Designing a minibinder against a Pseudonocardia anti-anti-sigma regulatory factor

Target sequence: MSGIAVKASSDRPVTSAFDPDGSTHPRLWFIYVAGRLDAGLAVRVLRLLDAQLELIQAGLADKTHVVIDLAATTTIDAGGVATLRHAPFEAARLGVTVWLSGVTGRTDRLPTRSRSMLDRIRMFPDEEAAVLAYTTGTTTADVAGRRAGRGVAT

Starting binder, 91 residues: SAAKEKKLKELAPAFLQALADYEPNDPAIIKALQRIYEETKSVLDELDKETDSPEKKRIYRNLASFIKKEIKYDKKQLKKQKKIDKANGLN

Predicted complex (target, then binder):
């Protein structure tokens, strides 16, 4: 029963996943979004992100990556995109990376101006692809750091 | 003080969950946030008294202020929803 993550739905259009049992991606945090992604819902996502950033700044959380998963959204409109574009800039002030998932093939339906607002946000087809990218990037950076001479003498 | 910092870290998921569950016309969620704020503020006030670090004092006070602002925002949205409901004949 505890092995099934609760995803966002019409009853709970924004949820997040904590990793209480120390999974393989402990500093990766997901925000799951469902329903119509308009400006109002995007503001709600930003409020949740902002709260996590405040906890990180206070030393009470250690997330380095946030994935905003849009797979359960029914529509993505221009107001939602225009608001959500602020997320990576807010997070970057604390060195936190923001990614999107569940958007592949769905950005083609956005107006060109709206699509360009997302150009600087890394996108993944689904949650699993984002997890793989996080895991691979963390392992690669750790190996590269050791090969860069930090481990040669000691 | 390590025990109190651990307590704050334990409260963080509850705070984020309450914000994720936010509904503008649900006073039960506002009460949950108020309870988290009161617990958090009590621990932060104790940490503020126990530490000599001006930087840590600022961090604790800023976090308490942030949570209080979130509660005020939620209360304001509830009042706006009640006015809308009254204007539409929903007492």
């Amino acid at each position: 029963m505890s092995g099934i993550a609760v995803k966002a739905s019409s009853d709970r259009p924004v949820t997040s996943a904590f990793d209480p049992d120390g999974s393989t991606h402990p500093r990766l945090w997901f925000i799951y979004v469902a329903g119509r992604l308009d400006a109002g819902l995007a503001v709600r996502v930003l409020r949740l992100l902002d709260a996590q950033l405040e906890l990180i700044q206070a030393g009470l959380a250690d997330k380095t990556h946030v994935v905003i998963d849009l797979a359960a959204t029914t529509t993505i409109d221009a107001g939602g995109v225009a608001t959500l574009r602020h997320a990576p800039f807010e997070a970057a002030r604390l060195g936190v990376t923001v990614w999107l998932s569940g958007v592949t093939g769905r950005t083609d339906r956005l107006p060109t101006r709206s699509r360009s607002m997302l150009d600087r946000i890394r996108m993944f087809p689904d949650e699993e692809a984002a997890v793989l990218a996080y895991t691979t990037g963390t392992t690669t950076a750790d190996v590269a750091g050791r090969r860069a001479g930090r481990g040669v003498a000691t | 003080s390590a025990a109190k910092e651990k307590k704050l870290k334990e409260l963080a998921p509850a705070f984020l969950q309450a914000l994720a569950d936010y509904e503008p016309n649900d006073p039960a969620i506002i009460k949950a946030l108020q309870r988290i704020y009161e617990e958090t503020k009590s621990v932060l006030d104790e940490l503020d008294k126990e530490t000599d670090s001006p930087e840590k004092k600022r961090i604790y006070r800023n976090l308490a202020s942030f949570i209080k602002k979130e509660i005020k925002y939620d209360k304001k949205q509830l009042k706006k929803q009640k006015k809308i409901d009254k204007a539409n004949g929903l007492n």

The target site consists of a helical face running from V43 to A58, strand residues V14, T15, S16 and F18, and loop residues R12 and L60. The binder meets it with helix 1, the following loop and helix 3. Below, target residues are marked as such, and all others are the binder's. Every structure and binding outcome here comes from computation, and none from an assay. Each variant is built on and compared with the baseline, the best design up to that point.

F15V/A20Q yields a binder predicted to grip the target far less firmly than the baseline. In helix 1, F15 rests on target A51, while A20 touches target L48 and hydrogen-bonds through its backbone to target R44. The variant has no reliable bound structure, so lost aromatic packing and crowding by glutamine are only possible causes.

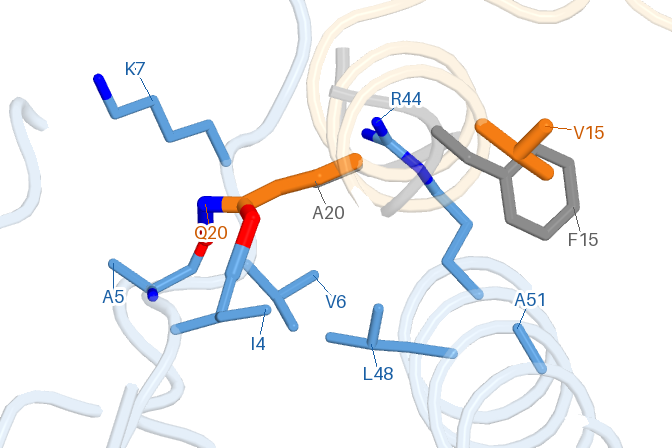
F15V/A20Q near target R44, L48 and A51, with old side chains in gray, new ones in orange and target residues in blue. The close-ups each come from a single predicted structure, whose polar contacts are dashed; some don't hold up in repeat predictions, and the text doesn't count them.

According to the prediction, L19W/Y73D binds much worse. Tryptophan in helix 1 packs against target R47, L48 and A51, which leucine only grazes, but aspartate in helix 3 loses the tyrosine's contact with target R47. L63 gains target E54, while K9 and A12 leave target L60 and L55. The added bulk may disturb how helix 1 sits, or the missing ring may be the problem.

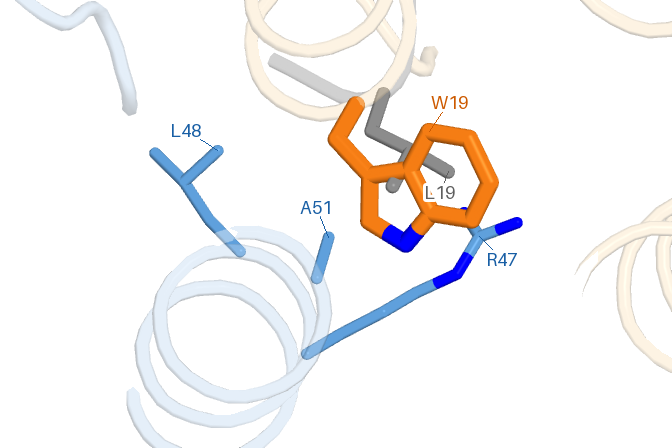
L19W with target R47, L48 and A51.

If Y22A/S65K is introduced, predicted binding improves, and this becomes the baseline. Loop position 22 keeps its backbone hydrogen bond to target R44, which needs no tyrosine ring. Position 65 in helix 3 has no lasting target contact as either residue, so the contacts leave the gain unexplained.

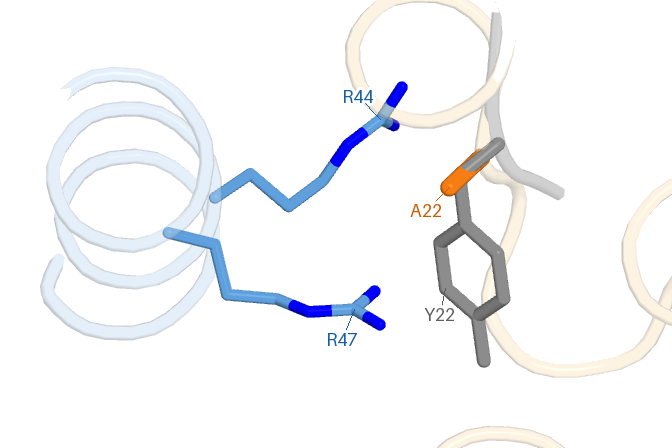
Y22A with target R44 and R47.

A20G/D74N appears to compromise modelled binding. Glycine gives up the alanine's packing on target V14 and L48 and its backbone bond to target R44. Asparagine in helix 3, being uncharged, loses the salt bridge to target R47. Either loss could outweigh the new contacts of D21 with target R12 and P24 with target R44.

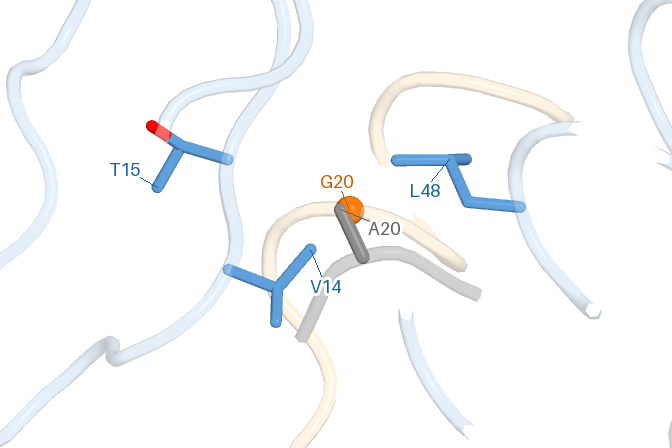
A20G with target V14, T15 and L48.

L16E/Y73S is predicted to underperform the baseline by a wide margin. L16 in helix 1 lies against target L48, A51, Q52 and L55, and Y73 against target R47. Both become more polar, and no dependable complex emerges to show which replacement matters.

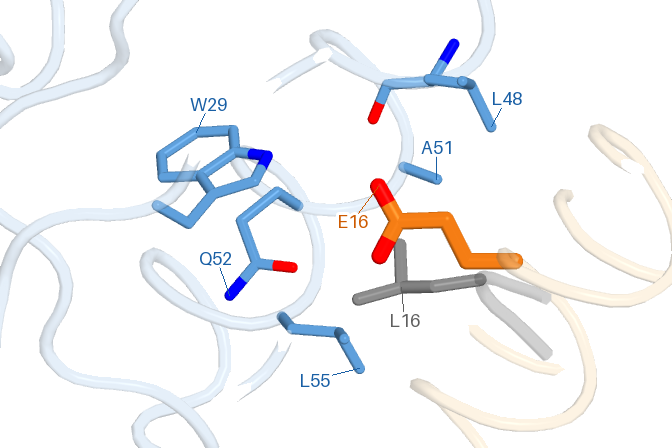
L16E with target W29, L48, A51, Q52 and L55.

As for E70D, the binder ends up binding worse in the model. E70 in helix 3 makes both a salt bridge and a hydrogen bond involving the backbone with target R47, and aspartate retains only the salt bridge. The charge is unchanged, so being one carbon shorter probably spoils the geometry.

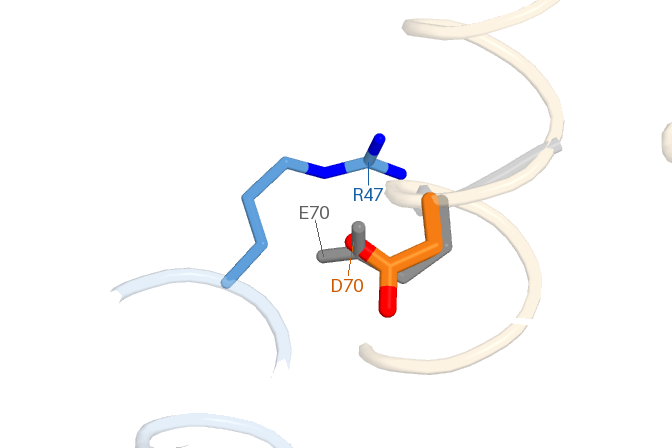
E70D with target R47.

F66Y/Y73F gives a looser predicted grip. Both helix 3 rings keep their partners, target A51 and E54 for position 66 and target R47 for position 73. The new Y66 hydroxyl also hydrogen-bonds to the backbone of target A51. That bond may not repay the cost of taking a hydroxyl out of water, or the hydroxyl removed from position 73 may be useful.

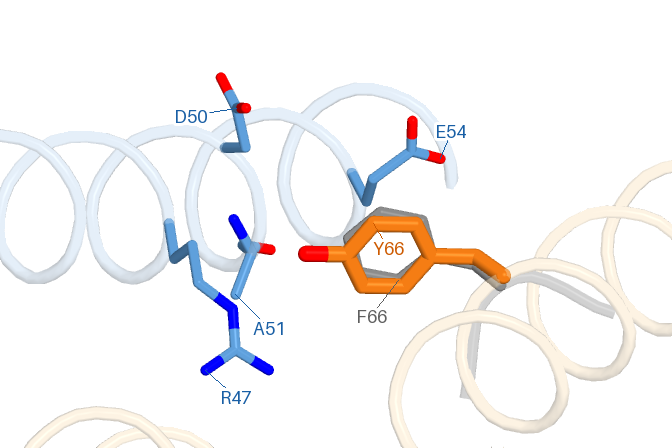
F66Y with target R47, D50, A51 and E54.

The prediction has A20T/L63S binding far worse than the baseline. Threonine keeps the contacts with target L48 and R44, trades target V14 for T15, and hydrogen-bonds to target S16. In helix 3, serine hydrogen-bonds to target E54, whereas leucine brushes target L55 and L60. Again, extra polar bonds bring no benefit, perhaps because the branched threonine fits poorly or the leucine supports the binder's fold.

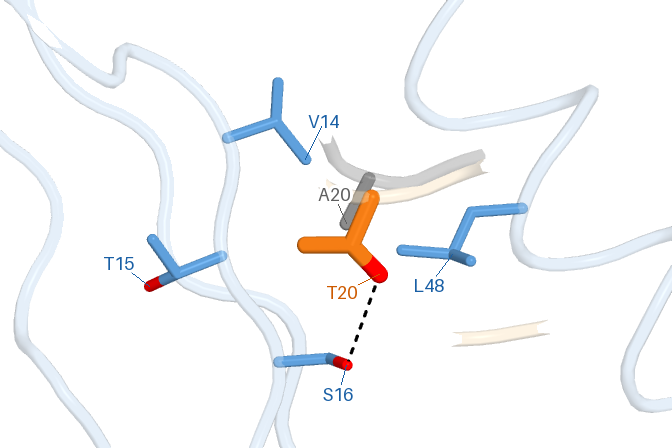
A20T with target V14, T15, S16 and L48.

With L8N/Q17L, the computed verdict is essentially no change, and the baseline stays. In helix 1, asparagine drops the leucine's contact with target L60, while L17 packs on target F18 instead of skimming target R12. I59 moves from target A58 to L60, F66 moves from target A51 to L55, and D21 gains a backbone bond to target R44. These exchanges may simply cancel.

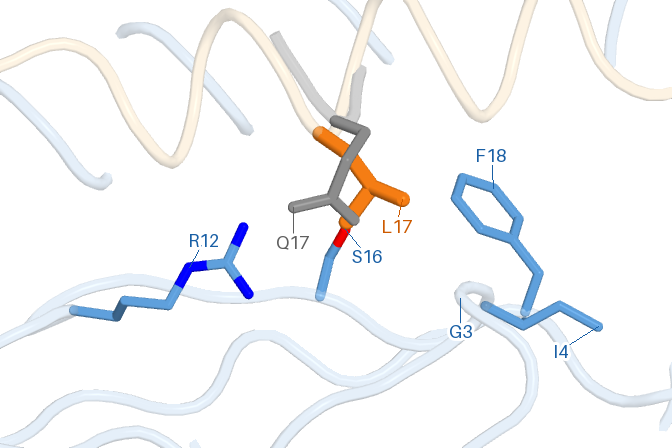
Q17L with target R12, S16 and F18.

L19E/Y73V appears to damage predicted binding severely. It puts a charge where L19 lightly touches target R47, L48 and A51, and removes the ring that lies on target R47. No trustworthy bound structure results, but this is the third large decline to accompany a non-aromatic residue at position 73.

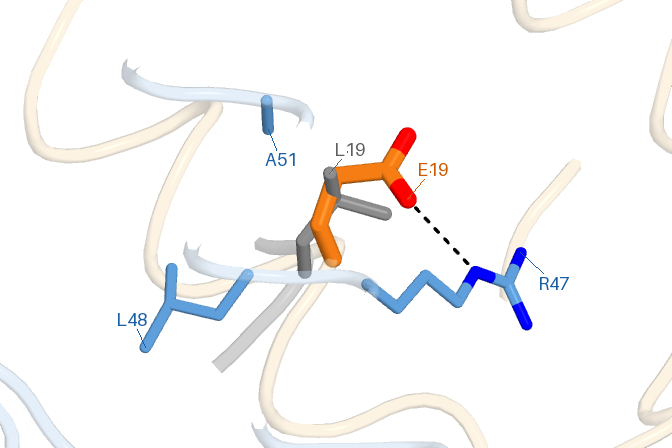
L19E with target R47, L48 and A51.

In the model, E23D/E70Q outperforms the baseline and replaces it. The shorter D23 in the loop hardly reaches target R44, and neutral Q70 holds target R47 by a hydrogen bond, so two salt bridges disappear. Meanwhile L19 settles on target A51 and L63 on target A58. Neither replacement can be credited alone, but together with E70D this suggests that reach matters more than charge at position 70.

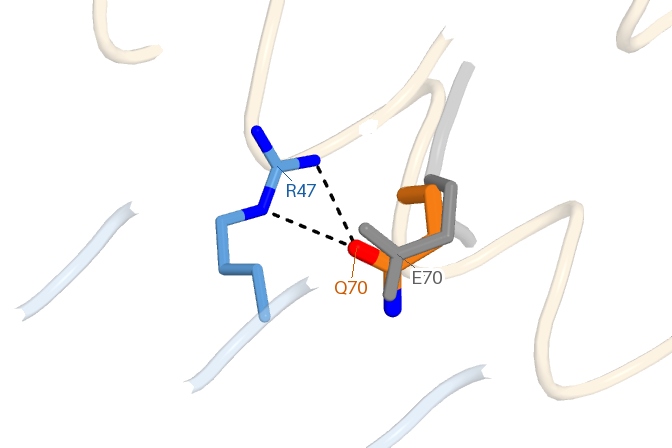
E70Q with target R47.

With K9S/L19N, the binder ends up with much poorer predicted binding. Serine in helix 1 loses the lysine's contact with target L60, while asparagine stays on target A51 and adds packing and a hydrogen bond to target R47. F15 gains target A51 and L55, and L16 gains target W29, but L63 leaves target E54 and A58, and F66 leaves target D50. The changes may favor helix 1 at the expense of helix 3.

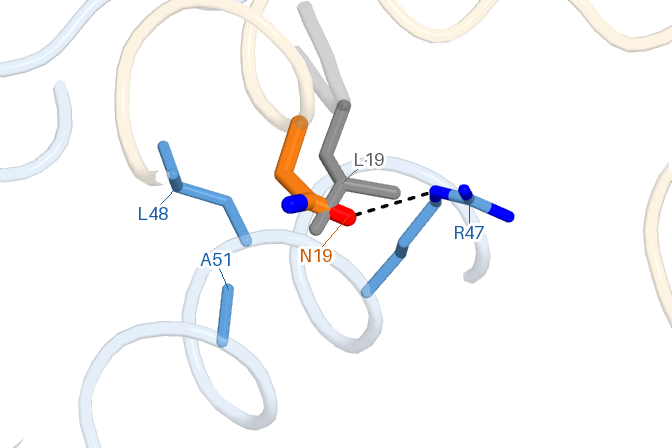
L19N with target R47, L48 and A51.

L8M/K9A yields a binder expected to hold the target about as firmly as the baseline, and is not carried forward. Methionine takes over the leucine's packing on target L60, and alanine gives up the lysine's. The K9 contact thus looks dispensable, which points to L19N as the likelier cause of the previous decline.

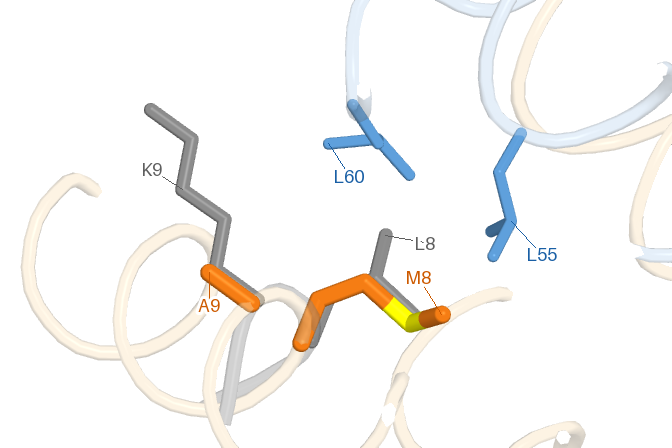
L8M/K9A with target L55 and L60.

L16E alone is predicted to bind better, and becomes the baseline. Glutamate keeps the leucine's packing on target Q52 and L55 but leaves target L48 and A51, while L19 shifts from target A51 to R47. No new salt bridge or hydrogen bond explains the gain, although the carbon stem may supply enough packing while the charged tip stays in water. The result casts suspicion on Y73S in the earlier pairing, though the baseline has changed since.

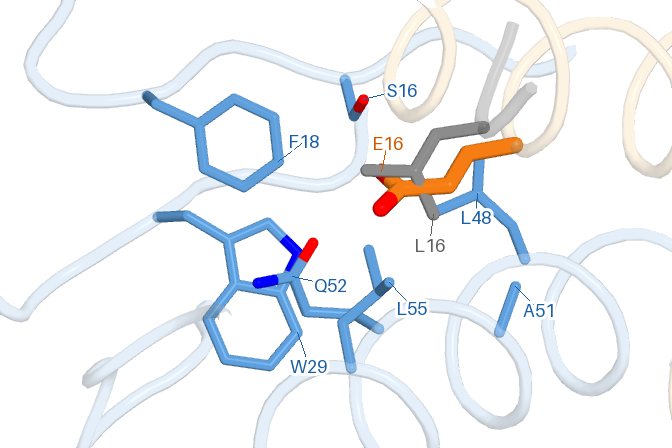
L16E with target L48, A51, Q52 and L55.

If Q17N/F66I is introduced, modelled binding is heavily impaired. In this baseline, Q17 packs on target R12 and T15 and hydrogen-bonds to the backbone of target V14, whereas the shorter asparagine only bonds to target R12. Isoleucine touches target R47 and D50 but loses the ring's hold on target A51 and E54. The binder shifts position, and despite some new helix 1 contacts, A20 loses target V14 and R44. Both original side chains may help to seat it.

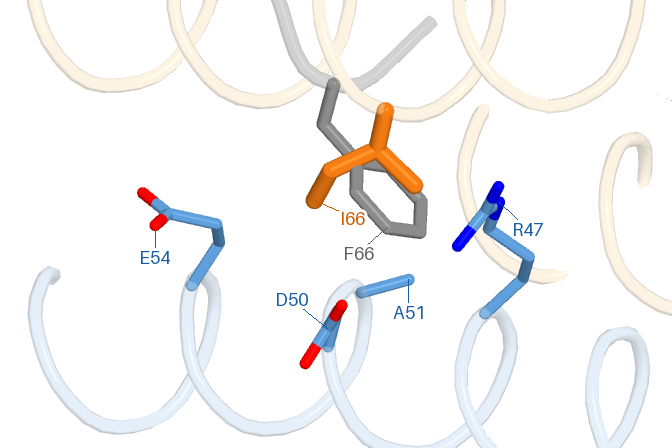
F66I with target R47, D50, A51 and E54, the old binder being overlaid on the new pose.

A20V/D21I appears to weaken predicted binding greatly. Valine keeps target L48 but trades target V14 for T15 and S16, and the backbone bond to target R44 passes to A22. Isoleucine cannot form the aspartate's salt bridge with target R12, and Q17 loses target R12 and V14. As with threonine, a branched residue at position 20 may push this end of helix 1 out of place.

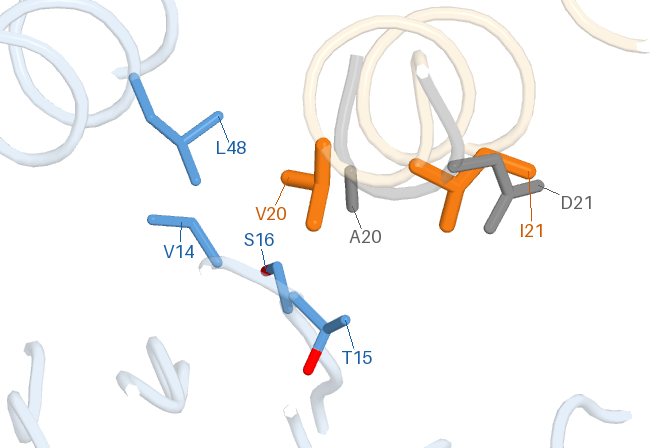
A20V/D21I with target V14, T15, S16 and L48, the old binder being overlaid on the new pose.

The best design carries L16E/Y22A/E23D/S65K/E70Q. It has a confidently modelled interface and is predicted to bind far better than the starting binder.

Final sequence: SAAKEKKLKELAPAFEQALADADPNDPAIIKALQRIYEETKSVLDELDKETDSPEKKRIYRNLAKFIKKQIKYDKKQLKKQKKIDKANGLN

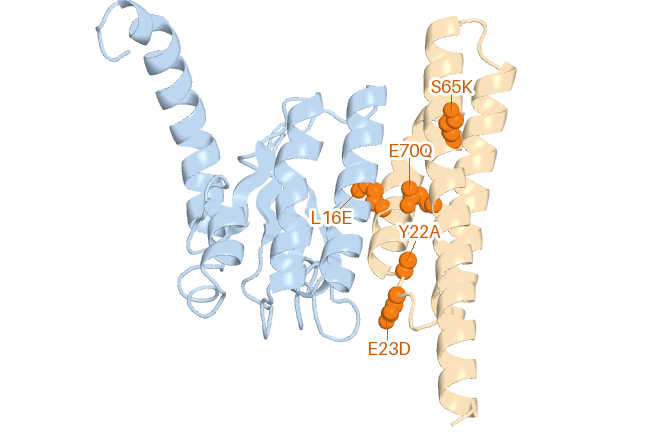
The whole final complex, with the target in pale blue, the binder in pale orange and the side chains that differ from the start as orange spheres.

The predictions favor a binder that surrounds target R47 with a ring at position 73, a hydrogen-bonding side chain of glutamine's length at 70, aspartate at 74 and leucine at 19. They also favor F15 and F66 over target A51, L63 beside target E54 and A58, and glutamate over leucine at 16. Toward the strand, the preferred arrangement is alanine at 20 against target V14 and L48, with Q17 and D21 engaging target R12. Positions 8 and 9 seem tolerant, and position 22 needs no ring.

Changes to avoid, going by the predictions, are shortening position 70 to aspartate, removing the rings at 15, 66 or 73, making 19 bulky or polar, and changing the size of 20. Only the first is tested alone, so the others are inferences from paired replacements. Throughout, a well-seated pair of helices seems to matter more than added hydrogen bonds or salt bridges.